The site on this target, an oxidoreductase molybdopterin-binding domain-containing protein from Burkholderiales, posed a problem of mixed chemistry. Built largely from loops, it set aromatic rings among charged and polar groups, so a binder had to cover nonpolar surface without depriving those groups of partners. The structures and binding outcomes that follow all came from computation, not experiment.

Target sequence: MSMSVNCNRGQWLVGLVLVTLVALTGNNARAEDFTVEISGKISNFTDPQRKVYDLTEKDIPVIKQATIRTSTNWTKTETFTGFSARDLLTKIGATGKFLDISCLDDYEYTIPVSDISKYDLVFAYMRNGVRMGIENLGPLALIYPRDQHPKELGGPDVDAKFIWQISKIVVK

Starting binder, a 63-residue minibinder: MTEEEIKELAKEAVKEALAEGKTNFQEVLIKVRTAAYELGFPPVTEEEGEIVKKYWAEFMAEQ

Mutations always refer to the binder. Each variant was compared with its parent, the best design up to that point.

## Variant 1: Tyr37His

Tyr37, on the binder's second helix, packed against target Pro156. After Tyr37His, predicted affinity was lower. The variant could not be placed reliably on the target; perhaps the smaller, more polar ring covered proline less well in this parent.

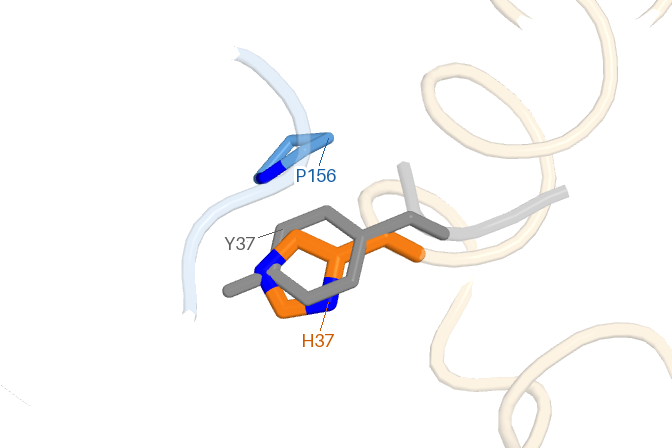
Tyr37His beside target Pro156, with the old side chain gray, the new one orange and target residues blue. Dashes in these pictures mark polar contacts in a single prediction; the discussion ignores those that don't recur across predictions.

## Variant 2: Asn24Thr + Glu27Tyr + Glu46Asp

Loop residue Asn24 and second-helix Glu27 both touched target Tyr107. Glu46, on the third helix, hydrogen-bonded to target Trp74 and formed a salt bridge with target Arg127. Once these mutations were in, modelled affinity fell. No dependable pose emerged. Aspartate may have been too short for those partners, though any of the three changes could have been responsible.

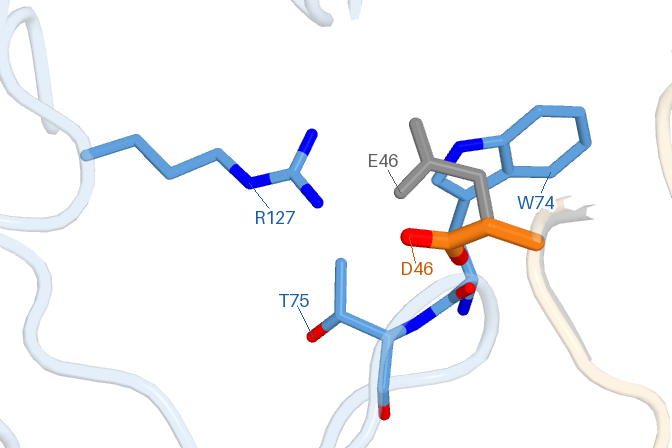
Glu46Asp, overlaid on the parent's pose, near target Trp74 and Arg127.

## Variant 3: Gln26Met + Arg33Met + Tyr37Gln

Gln26 packed against target Tyr107 and Trp164 and hydrogen-bonded to the latter's backbone. Arg33 bonded to the backbone of target Asn73 and paired with target Asp159, while Tyr37 covered target Pro156. For predicted binding, this combination was harmful. Its placement was uncertain, plausibly because methionine could replace neither the hydrogen bonds nor the charge.

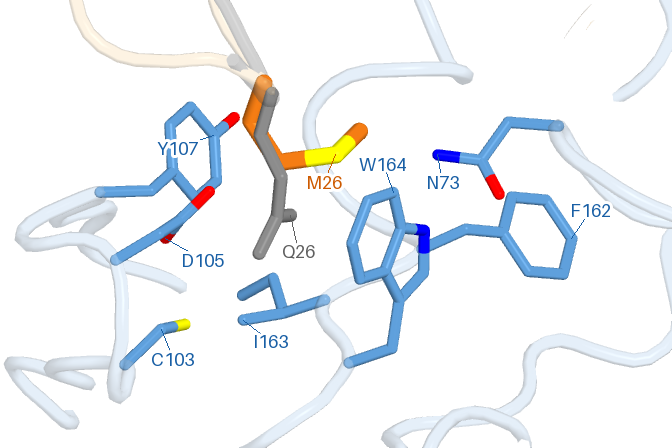
Gln26Met, overlaid on the parent's pose, near target Tyr107 and Trp164.

## Variant 4: Glu16Leu + Asn24Thr + Gln26Lys

First-helix Glu16 had no lasting target contact, whereas Asn24 and Gln26 met target Tyr107, and Gln26 also reached target Trp164. After these mutations, computed affinity was lower. The new contacts could not be established. One possible cost was burying lysine's charge where a neutral amide had sat.

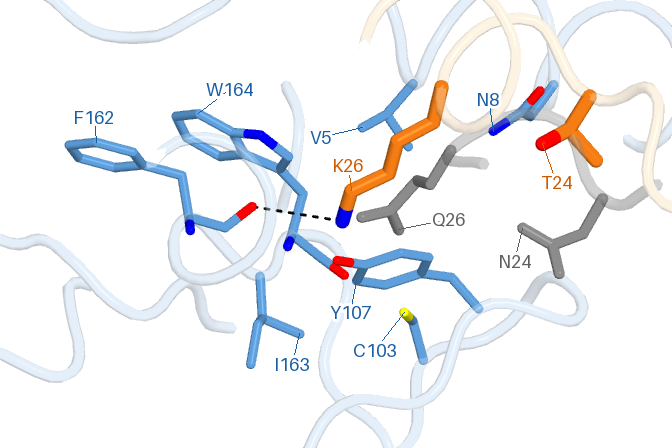
Gln26Lys and Asn24Thr near target Tyr107 and Trp164.

## Variant 5: Lys7Arg + Gln26Lys + Arg33Lys

Lys7 made no regular contact; Gln26 and Arg33 bonded to the target backbone at Trp164 and Asn73. With these mutations in place, expected affinity dropped. The binding mode was unresolved. Lys33 kept the charge but lacked arginine's branched set of donors, which may have mattered alongside the loss of Gln26.

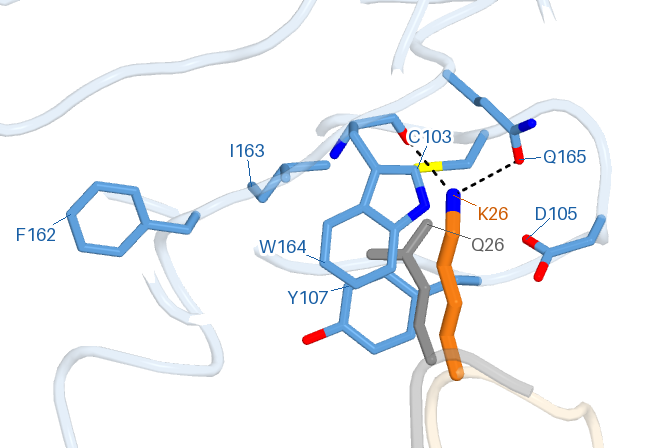
Gln26Lys near target Asp105, Tyr107 and Trp164.

## Variant 6: Phe25Ile + Gln26Ser + Ile30Leu

On the second helix, Phe25 touched target Trp74 and Trp164, Gln26 bonded to target Trp164, and Ile30 packed against target Tyr107, Asp159 and Ala160. For modelled binding, the trio was detrimental. No trustworthy complex resulted, possibly because it removed a ring and shortened a hydrogen-bonding side chain together.

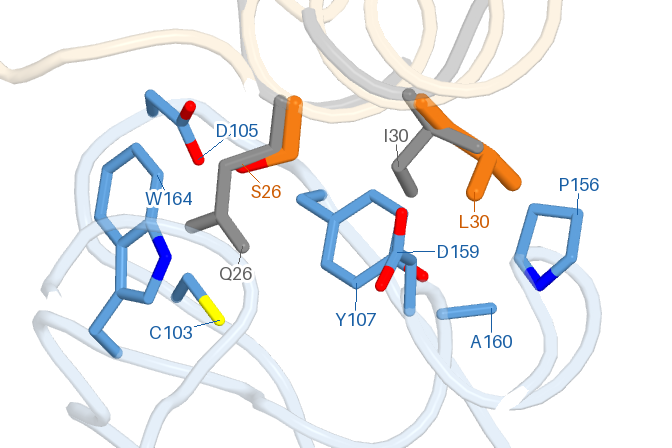
Gln26Ser and Ile30Leu, overlaid on the parent's pose, near target Tyr107, Ala160 and Trp164.

## Variant 7: Asn24Met + Arg33Gln + Glu46Asp

Asn24 touched target Tyr107, while Arg33 and Glu46 formed salt bridges with target Asp159 and Arg127. After these mutations, predicted affinity was lower. The pose was uncertain. Neutralizing one charged side chain and shortening the other may have disrupted both bridges.

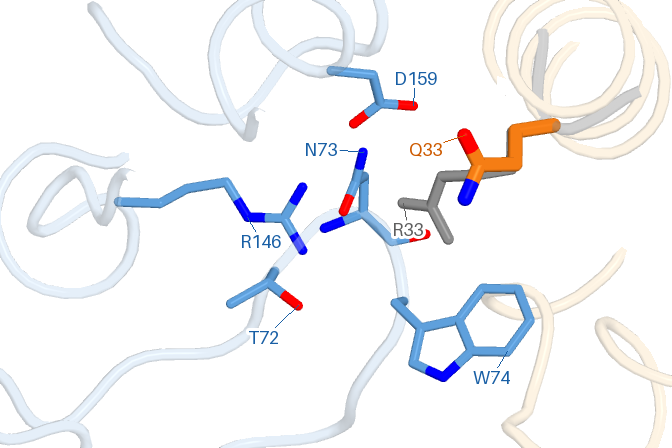
Arg33Gln, overlaid on the parent's pose, near target Asn73, Arg146 and Asp159.

## Variant 8: Phe25Tyr + Leu29Phe + Thr34Val

Phe25 met both target tryptophans, second-helix Leu29 met target Trp74, and Thr34 only grazed target Pro156. Once all three were replaced, computed affinity declined. Without a reliable pose, the cause remained open, but adding aromatic bulk evidently did not guarantee a gain.

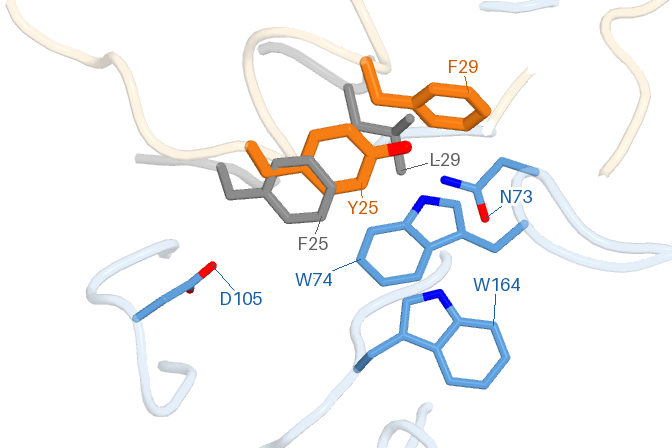
Phe25Tyr and Leu29Phe near target Asn73, Trp74 and Trp164.

## Variant 9: Leu29Met + Ile30Met + Glu50Asp

Leu29 and third-helix Glu50 rested against target Trp74, and Ile30 against target Tyr107, Asp159 and Ala160. For predicted binding, these substitutions were harmful. The variant found no convincing position. Each change kept the chemical class, which suggested that shape or reach mattered too.

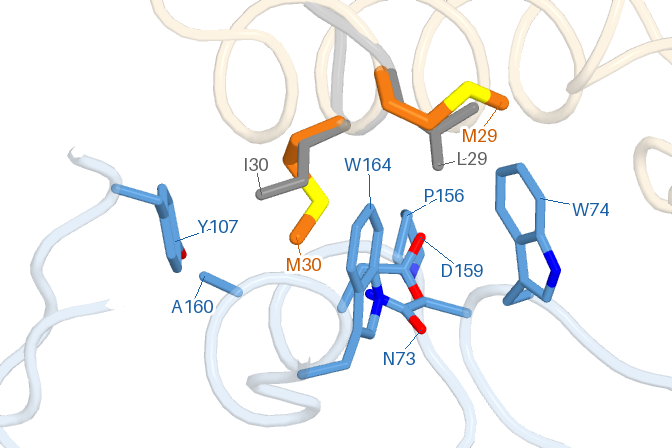
Ile30Met and Leu29Met, overlaid on the parent's pose, near target Trp74, Tyr107 and Ala160.

## Variant 10: Leu29Ile

Leu29 lay against target Trp74. After Leu29Ile, modelled affinity was lower. Its contacts could not be assigned with confidence; branching nearer the backbone may have left isoleucine less able to reach the ring.

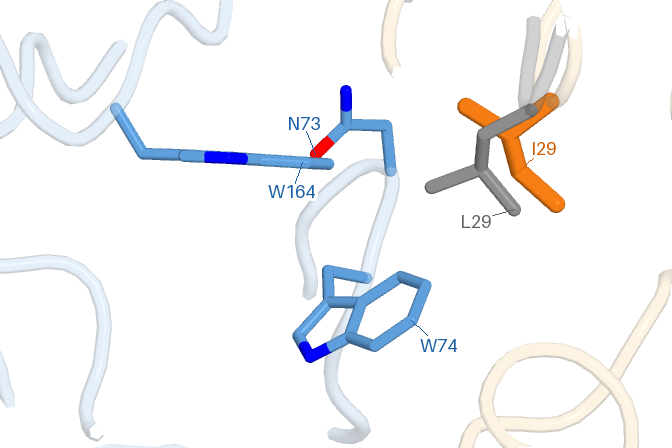
Leu29Ile near target Asn73, Trp74 and Trp164.

## Variant 11: Ile30Met

Ile30 packed against target Tyr107, Asp159 and Ala160. Once Ile30Met was in the sequence, expected affinity fell. The model gave no firm placement. Flexible methionine perhaps fitted this patch less snugly than compact isoleucine.

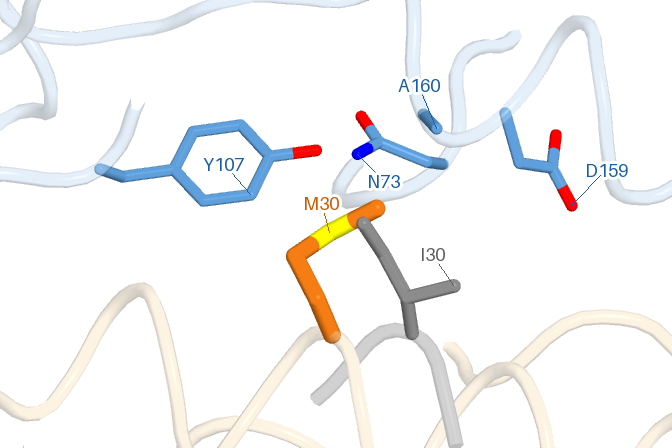
Ile30Met near target Tyr107, Asp159 and Ala160.

## Variant 12: Phe25Asn + Leu29Glu + Ile30Gly

These three binder residues supplied nonpolar contact with target Trp74, Trp164 and Tyr107. For computed binding, replacing them was harmful. No credible pose remained, probably because much of the hydrophobic face was gone; glycine may also have loosened the helix.

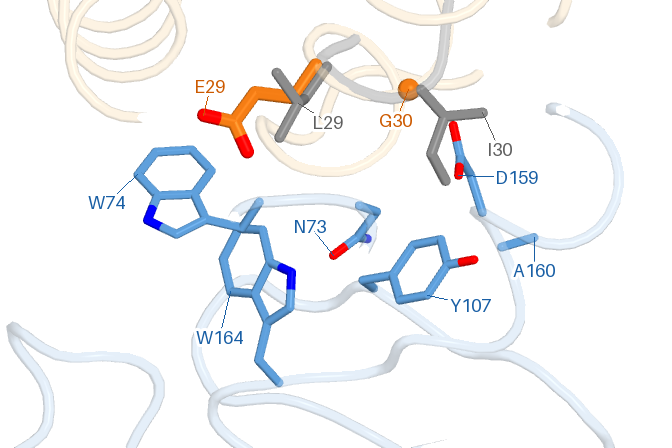
Ile30Gly and Leu29Glu, overlaid on the parent's pose, near target Trp74, Tyr107 and Trp164.

## Variant 13: Glu50Asp

Glu50 leaned on target Trp74. After Glu50Asp, predicted affinity was lower. The complex was poorly defined. With one less methylene, aspartate likely offered the ring less nonpolar surface.

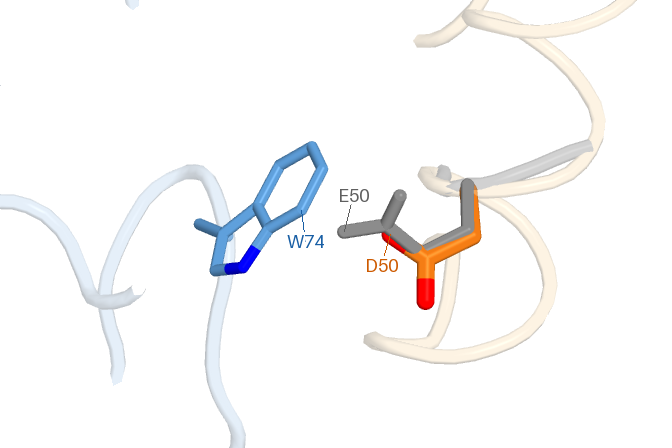
Glu50Asp, overlaid on the parent's pose, beside target Trp74.

## Variant 14: Leu29Tyr + Tyr37His + Glu50Lys

Leu29 and Glu50 both touched target Trp74, and Tyr37 touched target Pro156. Once these mutations were in, predicted affinity was much higher, and the variant became the parent.

Tyr29 packed against target Asn73, Trp74 and Trp164 and hydrogen-bonded to the Asn73 backbone. Lys50 kept the contact with Trp74, while His37 had no consistent partner. Tyrosine's ring and hydroxyl plausibly suited the mixed surface, and lysine's long, cationic side chain could suit an indole ring. The gain belonged to the set, however, even though Tyr37His alone had been unfavorable.

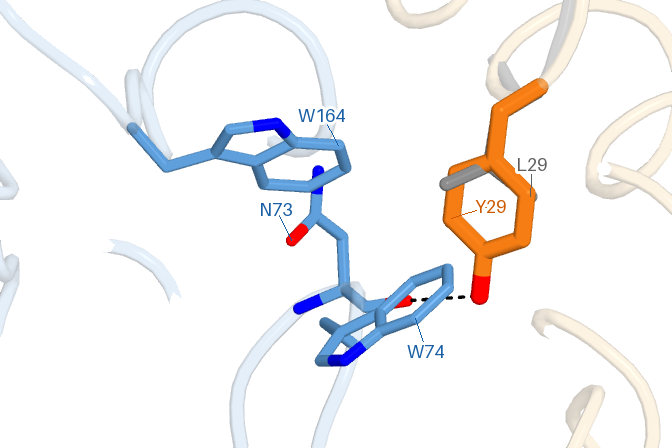
Leu29Tyr near target Asn73, Trp74 and Trp164.

## Variant 15: Leu39Ala

Leu39, on the second helix, had no persistent target contact. For modelled binding, Leu39Ala was beneficial, and it was carried forward into the new parent. Ala39 also stayed clear of the target, so its contacts did not explain the gain.

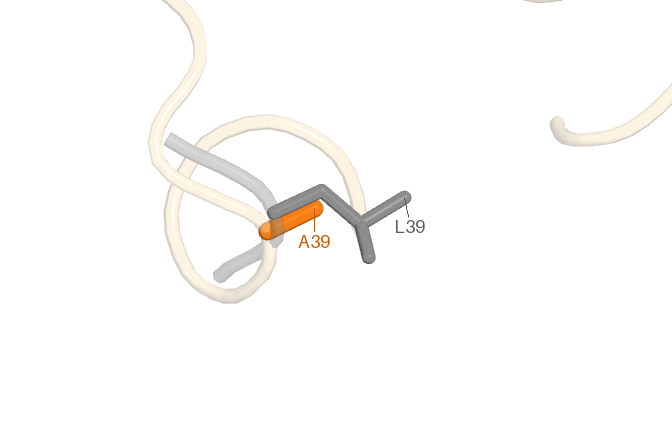
Leu39Ala, with no target residue close enough to draw.

## Variant 16: Tyr29Leu + Arg33Glu + Glu46Gln

Tyr29 and Arg33 both bonded to the backbone of target Asn73, and Arg33 and Glu46 held the salt bridges. After these mutations, computed affinity was far lower. The pose became unreliable. Likely costs included the lost tyrosine, a negative charge facing target Asp159, and a neutral partner for target Arg127.

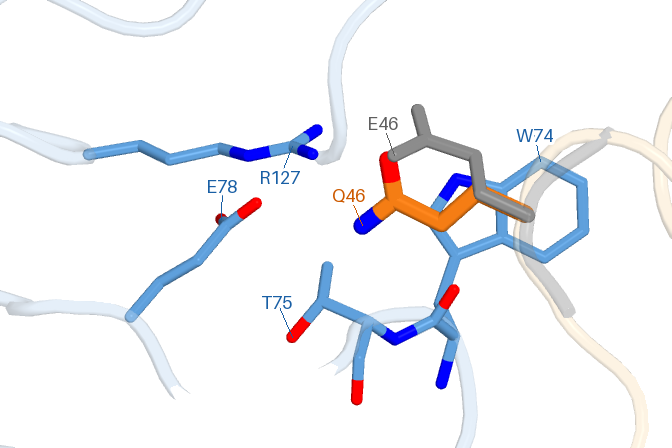
Glu46Gln, overlaid on the parent's pose, near target Trp74, Glu78 and Arg127.

## Variant 17: Tyr29Thr

Tyr29 spanned target Asn73, Trp74 and Trp164. Once Tyr29Thr was in the sequence, expected affinity fell sharply. No well-defined complex remained. This single change showed that the parent depended on Tyr29, presumably because a hydroxyl without the ring could neither reach the target backbone nor cover the tryptophans.

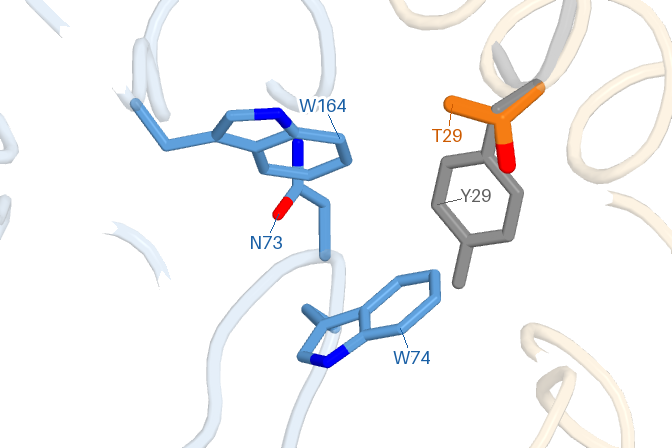
Tyr29Thr, overlaid on the parent's pose, near target Asn73, Trp74 and Trp164.

## Variant 18: Glu27Pro

Glu27, early in the second helix, packed against target Tyr107. For predicted binding, Glu27Pro was very harmful. Pro27 still touched Tyr107, so the contacts did not account for the loss. Proline's rigid backbone may have disturbed the neighboring interface residues.

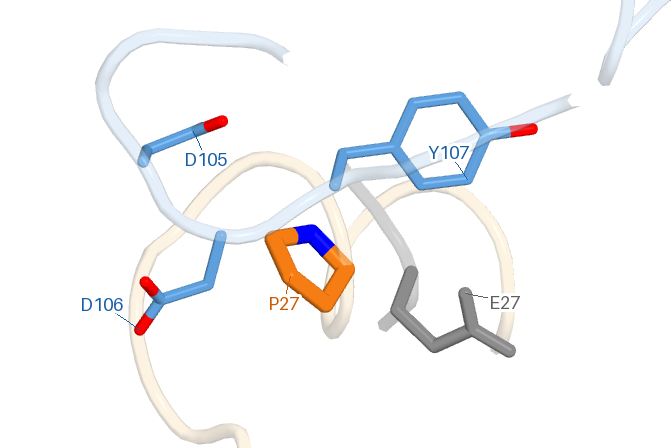
Glu27Pro near target Asp105, Asp106 and Tyr107.

## Variant 19: Glu46Leu

Glu46 packed against and hydrogen-bonded to target Trp74, and paired with target Arg127 despite nearby target Glu78. After Glu46Leu, modelled affinity was far lower. The binder could no longer be positioned with confidence. Leucine could make neither polar interaction, and these apparently outweighed any repulsion from Glu78.

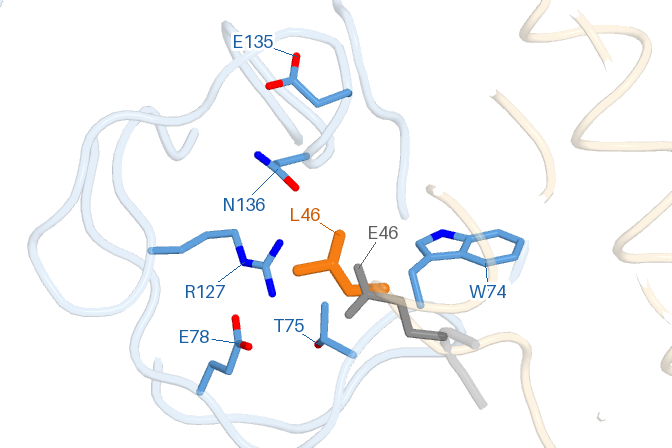
Glu46Leu near target Trp74, Glu78 and Arg127.

## The final design

Variant 15 was the best overall, carrying Leu29Tyr + Tyr37His + Leu39Ala + Glu50Lys. It was predicted to bind far better than the starting design, with a confidently modelled interface. In that model, His37 touched target Pro156, and target Asp105 packed against Asn24 and hydrogen-bonded to Gln26.

Final sequence: MTEEEIKELAKEAVKEALAEGKTNFQEVYIKVRTAAHEAGFPPVTEEEGKIVKKYWAEFMAEQ

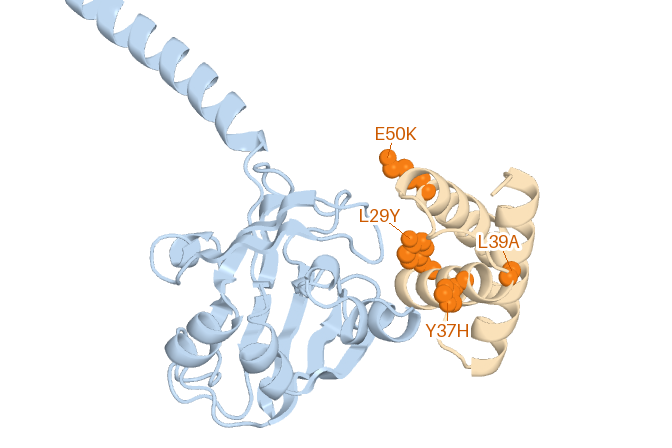
The whole final complex, with the target pale blue, the binder pale orange and side chains that differ from the start as orange spheres.

## What the target wanted

The predictions favored a binder that covered the target's aromatic rings while satisfying the polar groups beside them. The clearest support, from single mutations, was for tyrosine at binder position 29, against target Asn73, Trp74 and Trp164; glutamate at 46, for target Trp74 and Arg127; compact isoleucine at 30, against target Tyr107; and a long side chain at 50, finally lysine, against target Trp74. Phenylalanine at 25, glutamine at 26 and arginine at 33 also carried the interface, supplying a ring, hydrogen bonds and a salt bridge, but were only ever changed in combinations. Alanine was favored over leucine at 39, for reasons that remained unclear.

The predictions argued against proline at 27, small or aliphatic replacements for Tyr29, and shortening or removing the side chains that made hydrogen bonds and salt bridges. Even conservative substitutions were unfavorable here, suggesting that reach and shape counted as much as chemical class.